Nanobody variants against a Holliday junction resolvase

The nanobody covers a patch of the Holliday junction resolvase made mostly of strands and neighbouring loops, where aromatic rings lie among polar and charged side chains.

Target: MPDAVNPSIGAKAPPPFVSFFVPGKSAPQGSKRHVGRGHMVESSKDLKPWRSDVAVFAQQAMAGRPIYVETALAMELTFVLPRPLSLPKTKPTPPAIKKPDTDKLERAILDALTHVVYDDDSRVIDLHGRKRTAEIGETPGVSIFIAPATEWNWR

Starting binder: QVQLVESGGGSVQAGGSLRLSCAASGKTLRQYVLGWFRQAPGKEREGVAALFIEFGKTYYADSVKGRFTVSLDNAKNTVYLQMNSLKPEDTALYYCAAANINGSDYGSPSLVDYWGQGTQVTVSA

Here is the predicted structure of the unmutated complex.
């Protein structure tokens, strides 16, 4: 049972859920390129600034409450990708069928939230990720919802 | 700029039902939590129900769980509050509200970005 309306409990326990939107151009993690001798490096140069932004917004949404520790978590992510600049505003919003791949976008978020929302991303036992193209007037970014898995199934 | 216009309030006897509507206009609301608050005479405004539009998730105050249902009609950009098994203690001015998604306490009026005008619900014993 969510306890979001009881402020006396919130200061001492993880929240019953946390959600936030991180504006910006989502960067993928795990797009590797070879640099020789069997070594791989991260391809996206925007990843570190993006993960930093994600962490900042998460930290603000947590509002100083304890992180989840050894707690089974459900996570939902919606990546809102920029509308192509060449697309007339009168045309329907297209599906987001080009790179970056959804799973690589998810990886960046999972890693960015470690020690900010939870102690280890292995706590996330139910992950649902979607990507879509921004509507006219909509800010690109990622919408994030996290809750204990048992409370996530409650309706 | 988001505008919220409520309708559907009125008087009903205990055990009855009402459906409140909140027509939303302005920019896209996908990145918002839409919800309902109520304020009874002499009490603080309290959260009743919330809908996370992007995720389709709903939350309810314990006092209304199982009796009230919040829903969205995307085609009409309208959020509804179906109130069943009404009790006299549900008597209040009901407000539609929109808040950005950031946080973990959507029952707080201070986090609301846009308010509707309110619609009165009165439940007779």
């Amino acid at each position: 049972m969510p306890d979001a309306v009881n402020p006396s409990i919130g200061a001492k326990a993880p929240p019953p859920f946390v959600s936030f939107f991180v504006p910006g151009k989502s960067a993928p993690q795990g797009s590797k390129r070879h640099v020789g001798r069997g070594h791989m490096v991260e391809s996206s140069k925007d990843l570190k600034p993006w993960r930093s932004d994600v962490a900042v917004f998460a930290q603000q949404a947590m509002a100083g409450r304890p992180i989840y520790v050894e707690t089974a978590l459900a996570m939902e992510l919606t990546f809102v990708l920029p509308r192509p600049l060449s697309l007339p505003k009168t045309k329907p919003t297209p599906p987001a069928i080009k790179k970056p791949d959804t799973d690589k976008l998810e990886r960046a978020i999972l890693d960015a939230l470690t020690h900010v929302v939870y102690d280890d991303d292995s706590r996330v036992i139910d992950l649902h990720g979607r990507k879509r193209t921004a509507e006219i007037g909509e800010t690109p970014g990622v919408s994030i919802f996290i809750a204990p898995a048992t409370e996530w199934n409650w309706r | 700029q988001v505008q919220l216009v409520e309708s559907g309030g009125g008087s009903v006897q205990a055990g009855g039902s009402l459906r409140l509507s909140c027509a939303a206009s302005g920019k896209t609301l996908r990145q918002y939590v839409l919800g309902w608050f109520r304020q009874a005479p002499g009490k603080e405004r309290e959260g009743v129900a919330a809908l996370f539009i992007e995720f389709g998730k709903t939350y309810y105050a314990d006092s209304v769980k199982g009796r009230f249902t919040v829903s969205l009609d995307n085609a009409k950009n309208t959020v509804y509050l179906q109130m069943n098994s009404l009790k006299p203690e549900d008597t209040a001015l009901y407000y539609c509200a929109a808040a950005n998604i950031n946080g973990s306490d959507y029952g707080s009026p201070s986090l609301v970005d846009y308010w509707g005008q309110g619609t009165q619900v009165t439940v007779s014993a």

Every structure and outcome here comes from computation, not experiment. Numbering is sequential along each chain, without an antibody scheme. Edited residues belong to the binder, and their contact partners to the target. Each variant is built on and compared with the reference, the best design so far.

1. In p.Arg30Thr/p.Gly56Asn/p.Gly103Asp/p.Tyr106Glu, the outgoing Arg30 touches target Arg132 and Gly56 grazes Arg155. In CDR3, Gly103 and Tyr106 hydrogen-bond to target Ser19, and the tyrosine meets Phe17. The variant is predicted to bind much more weakly, without a reliable pose. Disruption around Ser19 may contribute.

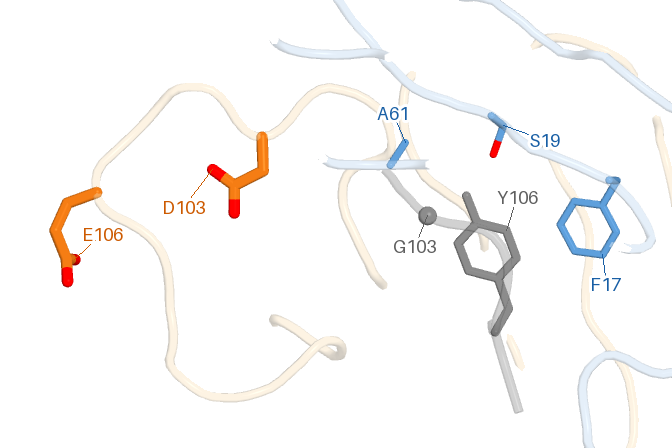
Edits p.Gly103Asp/p.Tyr106Glu are overlaid on the reference pose, old side chains gray, new orange, and target Phe17 and Ser19 blue. These views use one predicted model apiece and draw its polar contacts as dashes; the text follows the consensus of the predictions, so the two can differ.

2. The pair p.Gln31Gly/p.Phe55Tyr alters CDR1's Gln31, which contacts target Phe21, Glu138 and Thr139, and CDR2's Phe55, seated against Glu76, Leu77, Ser143, Ile144 and Phe145. It is predicted to weaken binding greatly. No dependable pose emerges, and neither edit can be singled out.

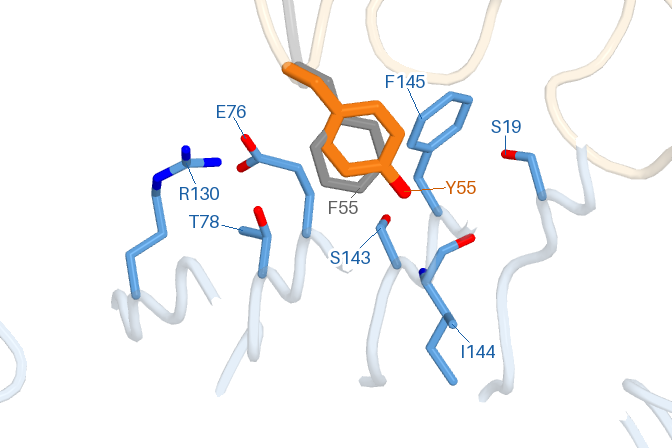
Edit p.Phe55Tyr appears with target Glu76, Ser143 and Phe145.

3. With p.Ile101Leu/p.Gly107Arg, both edits fall in CDR3. Ile101 touches target Phe20, Phe21 and Ser143 while its backbone bonds to Ser19; Gly107 has no steady partner. Weaker binding is predicted. Leu101 only grazes Ser19 and Phe20, suggesting that shape matters alongside hydrophobicity.

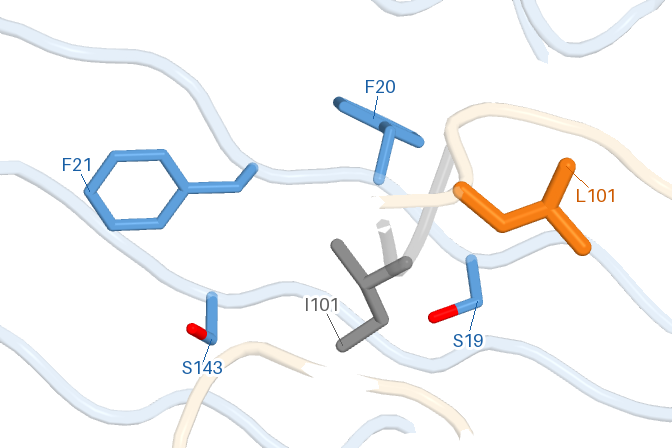
Target Ser19, Phe20 and Phe21 accompany p.Ile101Leu.

4. Before p.Thr28Asn/p.Ile53Pro, Thr28 in CDR1 rests on target Glu138, and Ile53 in CDR2 makes no lasting contact. The pair is predicted to strengthen binding and enters the reference. In a shifted pose, Asn28 hydrogen-bonds to the backbone and side chain of target Thr139, while binder Gln31 loses its bond there. Binder Glu54 gains bonds to target Thr78 and Arg130. The new amide, a proline-stiffened loop, or both may help.

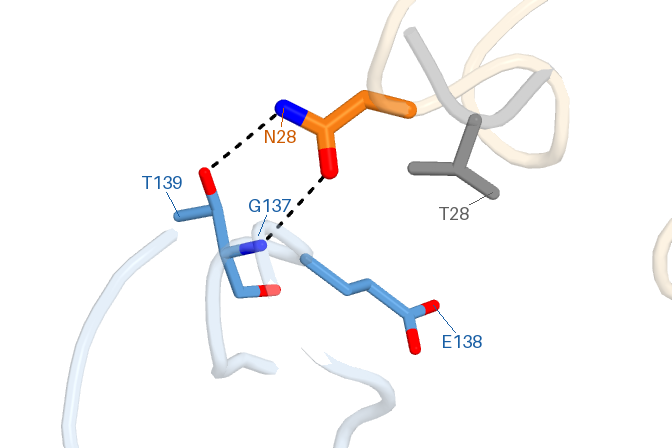
Edit p.Thr28Asn appears with target Glu138 and Thr139, the old binder overlaid on the new pose.

5. Edits p.Tyr59Asn/p.Tyr106Leu replace Tyr59, against target Phe145, and Tyr106, which contacts Phe17 and Ser19. Binding is predicted to weaken sharply. The pose shifts, Asn59 meets target Trp152 through Trp154, and Leu106 touches Phe17 and Trp154. Binder Asn28 loses its Thr139 bonds, so the rings may have helped orient the nanobody.

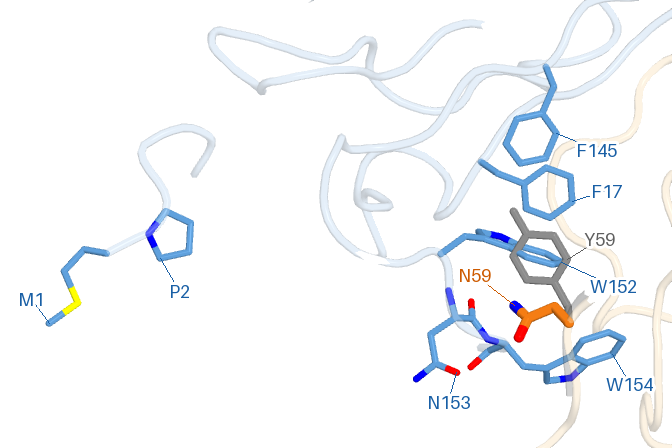
Edit p.Tyr59Asn is drawn with target Phe145, Trp152 and Trp154.

6. In p.Lys57Ile/p.Tyr59Met/p.Tyr106Phe/p.Gly107Leu, the same tyrosines change, along with the unengaged Gly107 and with Lys57, which salt-bridges target Glu76 and touches Phe145 and Trp154. Predicted to bind more tightly, this variant becomes the reference. Ile57 keeps both aromatic partners, Met59 reaches target Phe17, Phe145 and Trp152, Phe106 retains Phe17, and Leu107 stays unengaged. Nonpolar packing on these rings plausibly outweighs the lost salt bridge and Ser19 bond.

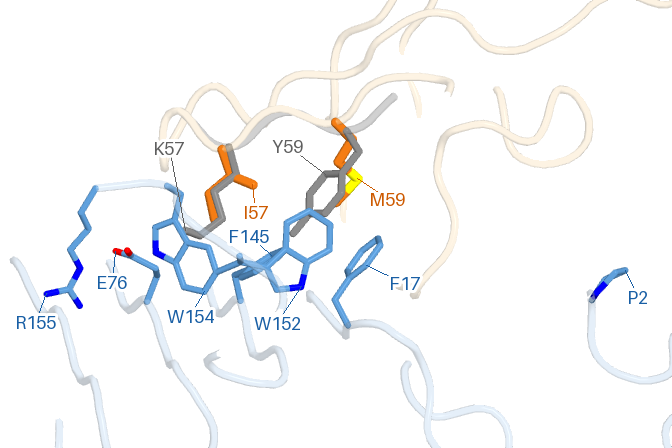
Target Phe17, Phe145, Trp152 and Trp154 accompany p.Lys57Ile/p.Tyr59Met.

7. The pair p.Ile101Arg/p.Phe106Tyr changes Ile101, against target Phe20 and Phe21, and Phe106, against Phe17. It is predicted to weaken binding. Tyr106 keeps Phe17, while Arg101 hydrogen-bonds to Ser143 and the Phe20 backbone, probably a poor exchange for hydrophobic packing.

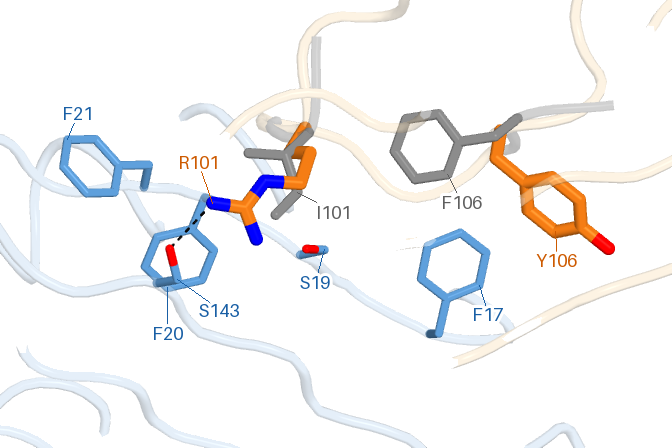
Edits p.Ile101Arg/p.Phe106Tyr appear with target Phe17, Phe20 and Ser143.

8. Variant p.Phe52His/p.Glu54Asn/p.Phe55Tyr/p.Ile101Thr alters Phe52, on target Phe17, Ser19 and Phe145, and Glu54, salt-bridged to Arg130 and Arg132, plus the strand contacts of Phe55 and Ile101. Much weaker binding is predicted, with no trustworthy pose. Removing a charge while making three nonpolar contacts more polar may explain this.

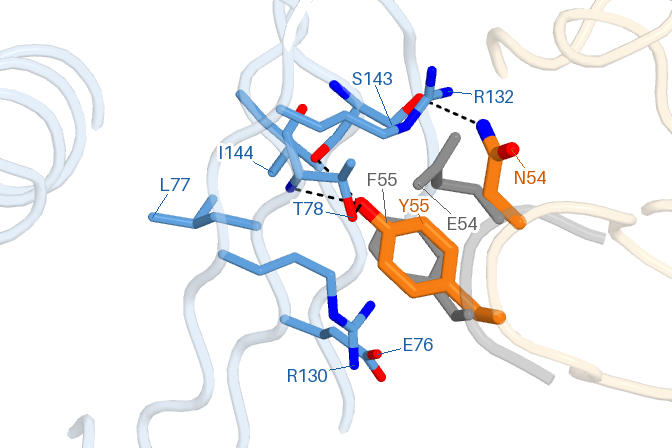
Target Glu76, Arg130 and Arg132 are drawn with p.Phe55Tyr/p.Glu54Asn.

9. Edits p.Asn28Tyr/p.Phe52Ser replace the amide bonded to target Thr139 and the ring on Phe17, Ser19 and Phe145. The variant is predicted to bind far more weakly. Tyr28 touches target Glu135 instead, and Ser52, presumably too short, finds no steady partner.

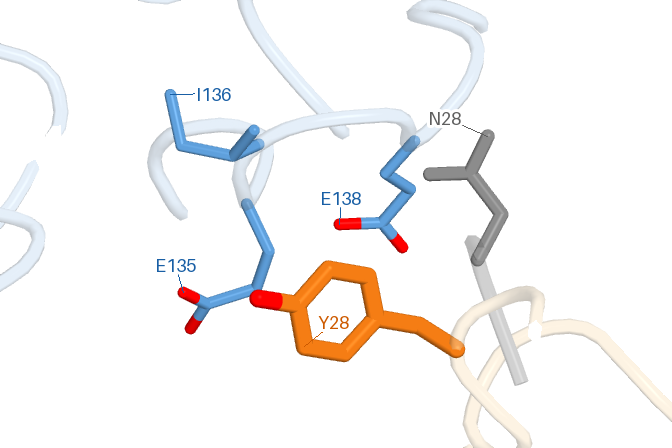
Edit p.Asn28Tyr appears with target Glu135 and Glu138, the old binder overlaid on the new pose.

10. With p.Phe52Trp/p.Leu111Ala, that same ring on target Phe17, Ser19 and Phe145 changes alongside CDR3's Leu111, which lacks a stable contact. Tighter binding is predicted, and both edits join the reference. Trp52 keeps all three partners and adds a hydrogen bond to Ser19. An indole offers both a broad face and a donor, a likely advantage, though the unengaged Ala111 could act indirectly.

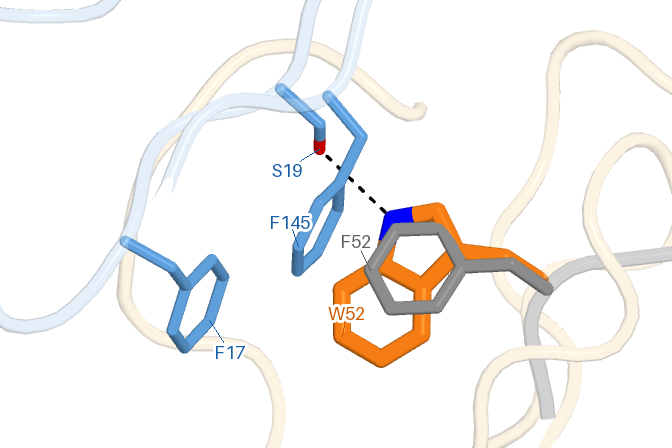
Target Phe17, Ser19 and Phe145 accompany p.Phe52Trp.

11. Before p.Ile101Ser/p.Ser104Glu, Ile101 lies against target Phe20 and Phe21, and Ser104 against Pro15. The edits are predicted to weaken binding greatly. Ser101 bonds to the Ser19 backbone but loses the rings, and Glu104 merely brushes target Pro16, Ala63 and Arg65. Binder Asn102 takes over Gly103's backbone bond to Ser19, suggesting that CDR3 slips along the strand.

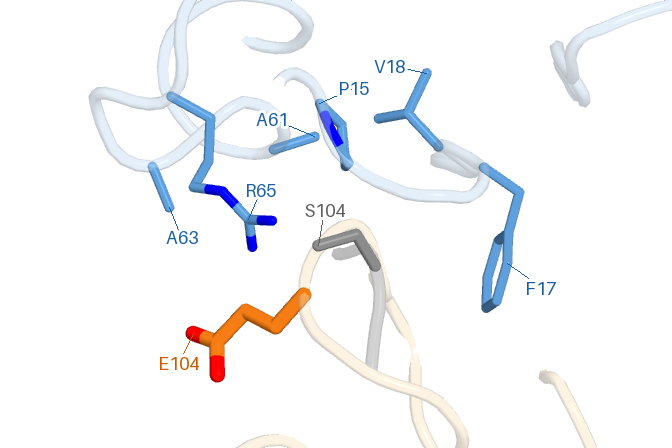
Edit p.Ser104Glu appears with target Pro15, Ala63 and Arg65.

12. In p.Asn28Phe/p.Phe55Tyr, the outgoing Asn28 bonds to target Thr139, and Phe55 spans the strands carrying Leu77 and Ile144. Binding is predicted to be far weaker. Phe28 rests on target Gly137 and Glu138 without the Thr139 bonds. Tyr55 gains hydrogen bonds to Ser143, Ile144 and Arg155 but stops packing against Leu77 and Ile144. The new bonds apparently cannot cover these losses.

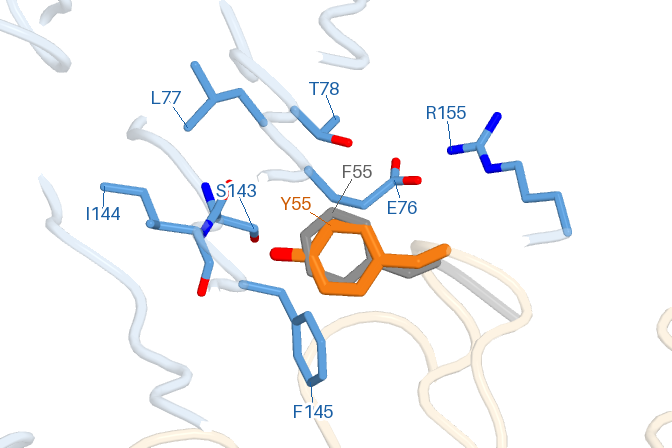
Target Leu77, Ser143 and Ile144 accompany p.Phe55Tyr.

13. Variant p.Glu54Leu/p.Ile57Phe/p.Ile101Leu/p.Ser104Ile changes residues that contact, respectively, target Thr78 and Arg132, Phe145 and Trp154, Ser19 through Phe21, and Pro15. It is predicted to bind much more weakly. Without a reliable pose, the missing salt bridge and crowding are only possible causes.

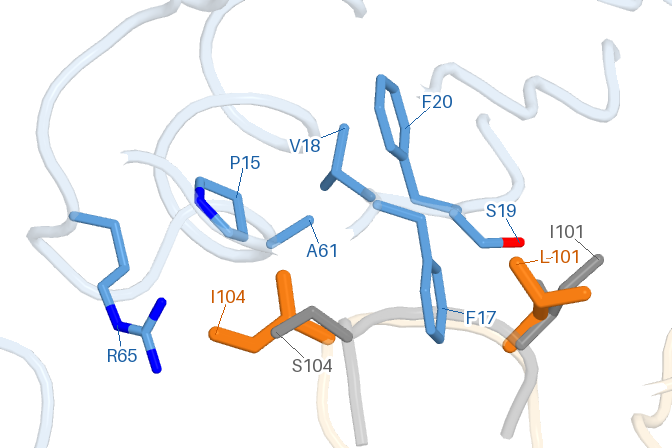
Edits p.Ser104Ile/p.Ile101Leu appear with target Pro15, Ser19 and Phe20.

14. Edits p.Arg30Asp/p.Glu54Tyr/p.Phe55Tyr/p.Asp105Phe affect Arg30, near the like-charged target Arg132; Glu54, salt-bridged to that arginine; Phe55, on the strands; and Asp105, grazing target Phe17. They are predicted to weaken binding severely, and the pose is uncertain. Any relief of repulsion at position 30 seems outweighed.

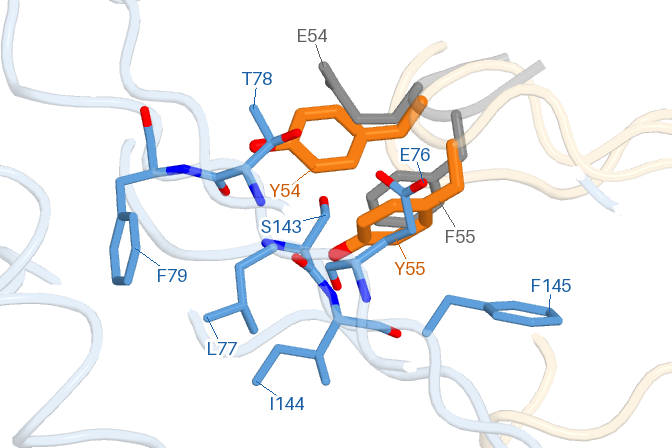
Edits p.Phe55Tyr/p.Glu54Tyr are overlaid on the reference pose with target Glu76, Thr78 and Phe145.

15. Before p.Asn28Asp/p.Gln31Glu/p.Ile101Phe/p.Asn102Arg, Asn28 bonds to target Thr139, Gln31 touches Phe21, and Ile101 and Asn102 both engage Phe20 and Phe21. Far weaker binding is predicted. The first three positions lose steady contact, and Arg102 just skims Ser19 and Phe20. Target Glu138 may repel the new acids, and the bulkier CDR3 may fit poorly.

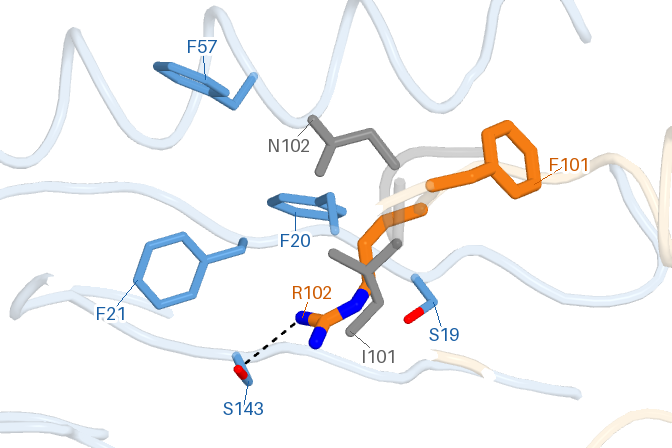
Target Ser19, Phe20 and Phe21 accompany p.Asn102Arg/p.Ile101Phe.

16. With p.Arg30Met/p.Phe55Ile/p.Ile57Pro/p.Phe106Gly, the arginine near target Arg132 changes, as do three side chains whose partners include Phe145, Trp154 and Phe17. The variant is predicted to bind much more weakly. Met30 makes glancing contacts, Ile55 keeps only Glu76 and Phe145, Pro57 only Phe145, and Gly106 nothing steady. Reduced nonpolar coverage is the likely cost.

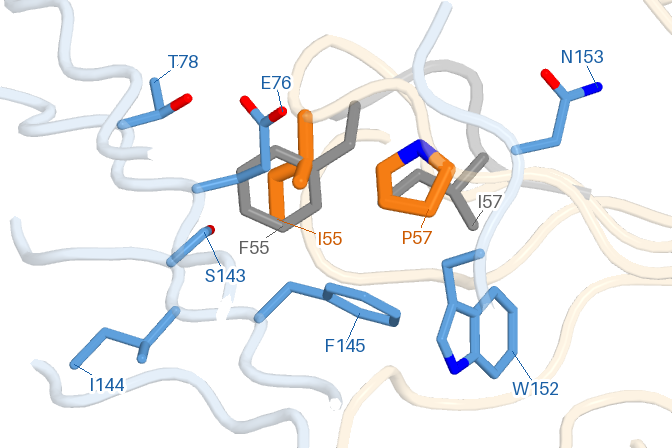
Edits p.Phe55Ile/p.Ile57Pro appear with target Glu76 and Phe145.

17. The pair p.Phe55Met/p.Ser104Val replaces the ring spanning target Leu77 and Ile144 and the serine on Pro15. It is predicted to weaken binding greatly. Met55 loses only Leu77, while Val104 adds target Val18. These modest differences do not explain so large an effect.

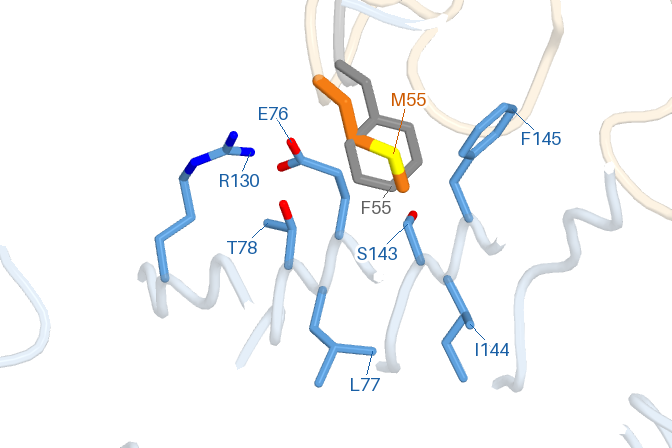
Target Glu76, Leu77 and Phe145 accompany p.Phe55Met.

18. In p.Met59Tyr/p.Ile101Leu/p.Asn102Gly/p.Ala111Asp, the outgoing Met59 touches target Phe17 and Trp152, Ile101 and Asn102 engage Phe20 and Phe21, and Ala111 lacks a partner. Binding is predicted to weaken sharply. Tyr59 keeps only Trp152, Leu101 barely reaches the strand, Gly102 pairs with the Ser19 backbone, and Asp111 stays unengaged. Binder Phe106 also leaves Phe17, so looser packing is probably responsible.

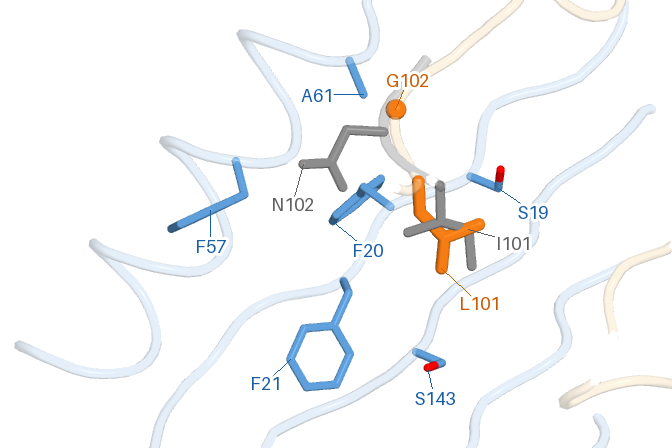
Edits p.Asn102Gly/p.Ile101Leu appear with target Ser19, Phe20 and Phe21.

The best design is variant 10, carrying p.Thr28Asn/p.Phe52Trp/p.Ile53Pro/p.Lys57Ile/p.Tyr59Met/p.Tyr106Phe/p.Gly107Leu/p.Leu111Ala. It is predicted to bind far more tightly than the start, with a confidently modelled interface.

Final binder: QVQLVESGGGSVQAGGSLRLSCAASGKNLRQYVLGWFRQAPGKEREGVAALWPEFGITMYADSVKGRFTVSLDNAKNTVYLQMNSLKPEDTALYYCAAANINGSDFLSPSAVDYWGQGTQVTVSA

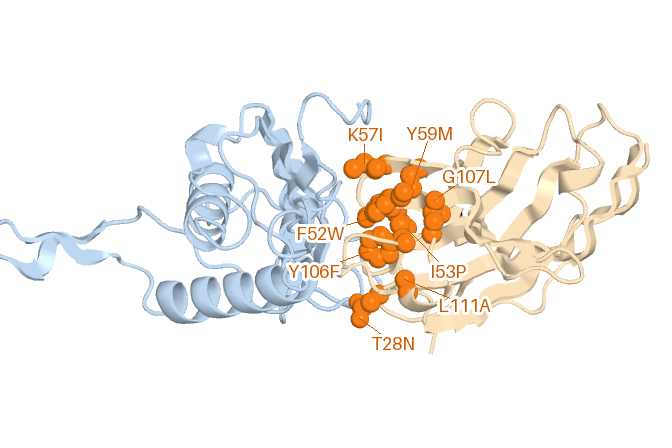
The final complex shows the target in pale blue, the binder in pale orange, and side chains changed from the start as orange spheres.

The predictions favor nonpolar coverage of the target's rings: binder Trp52, Phe55 and Ile57 on target Phe145, binder Met59 and Phe106 on target Phe17, and the branched binder Ile101 on target Phe20 and Phe21. Around these, they favor a small amide at binder position 28 for target Thr139, an acid at 54 for target Arg132, and binder Asn102 and Gly103 bonding to the strand's backbone.

They argue against shrinking the rings at binder positions 52 and 106, or replacing binder Glu54, Phe55 or Ile101, even with relatives as close as tyrosine at 55 or leucine at 101. Because every variant combines edits, each single-position preference remains an inference.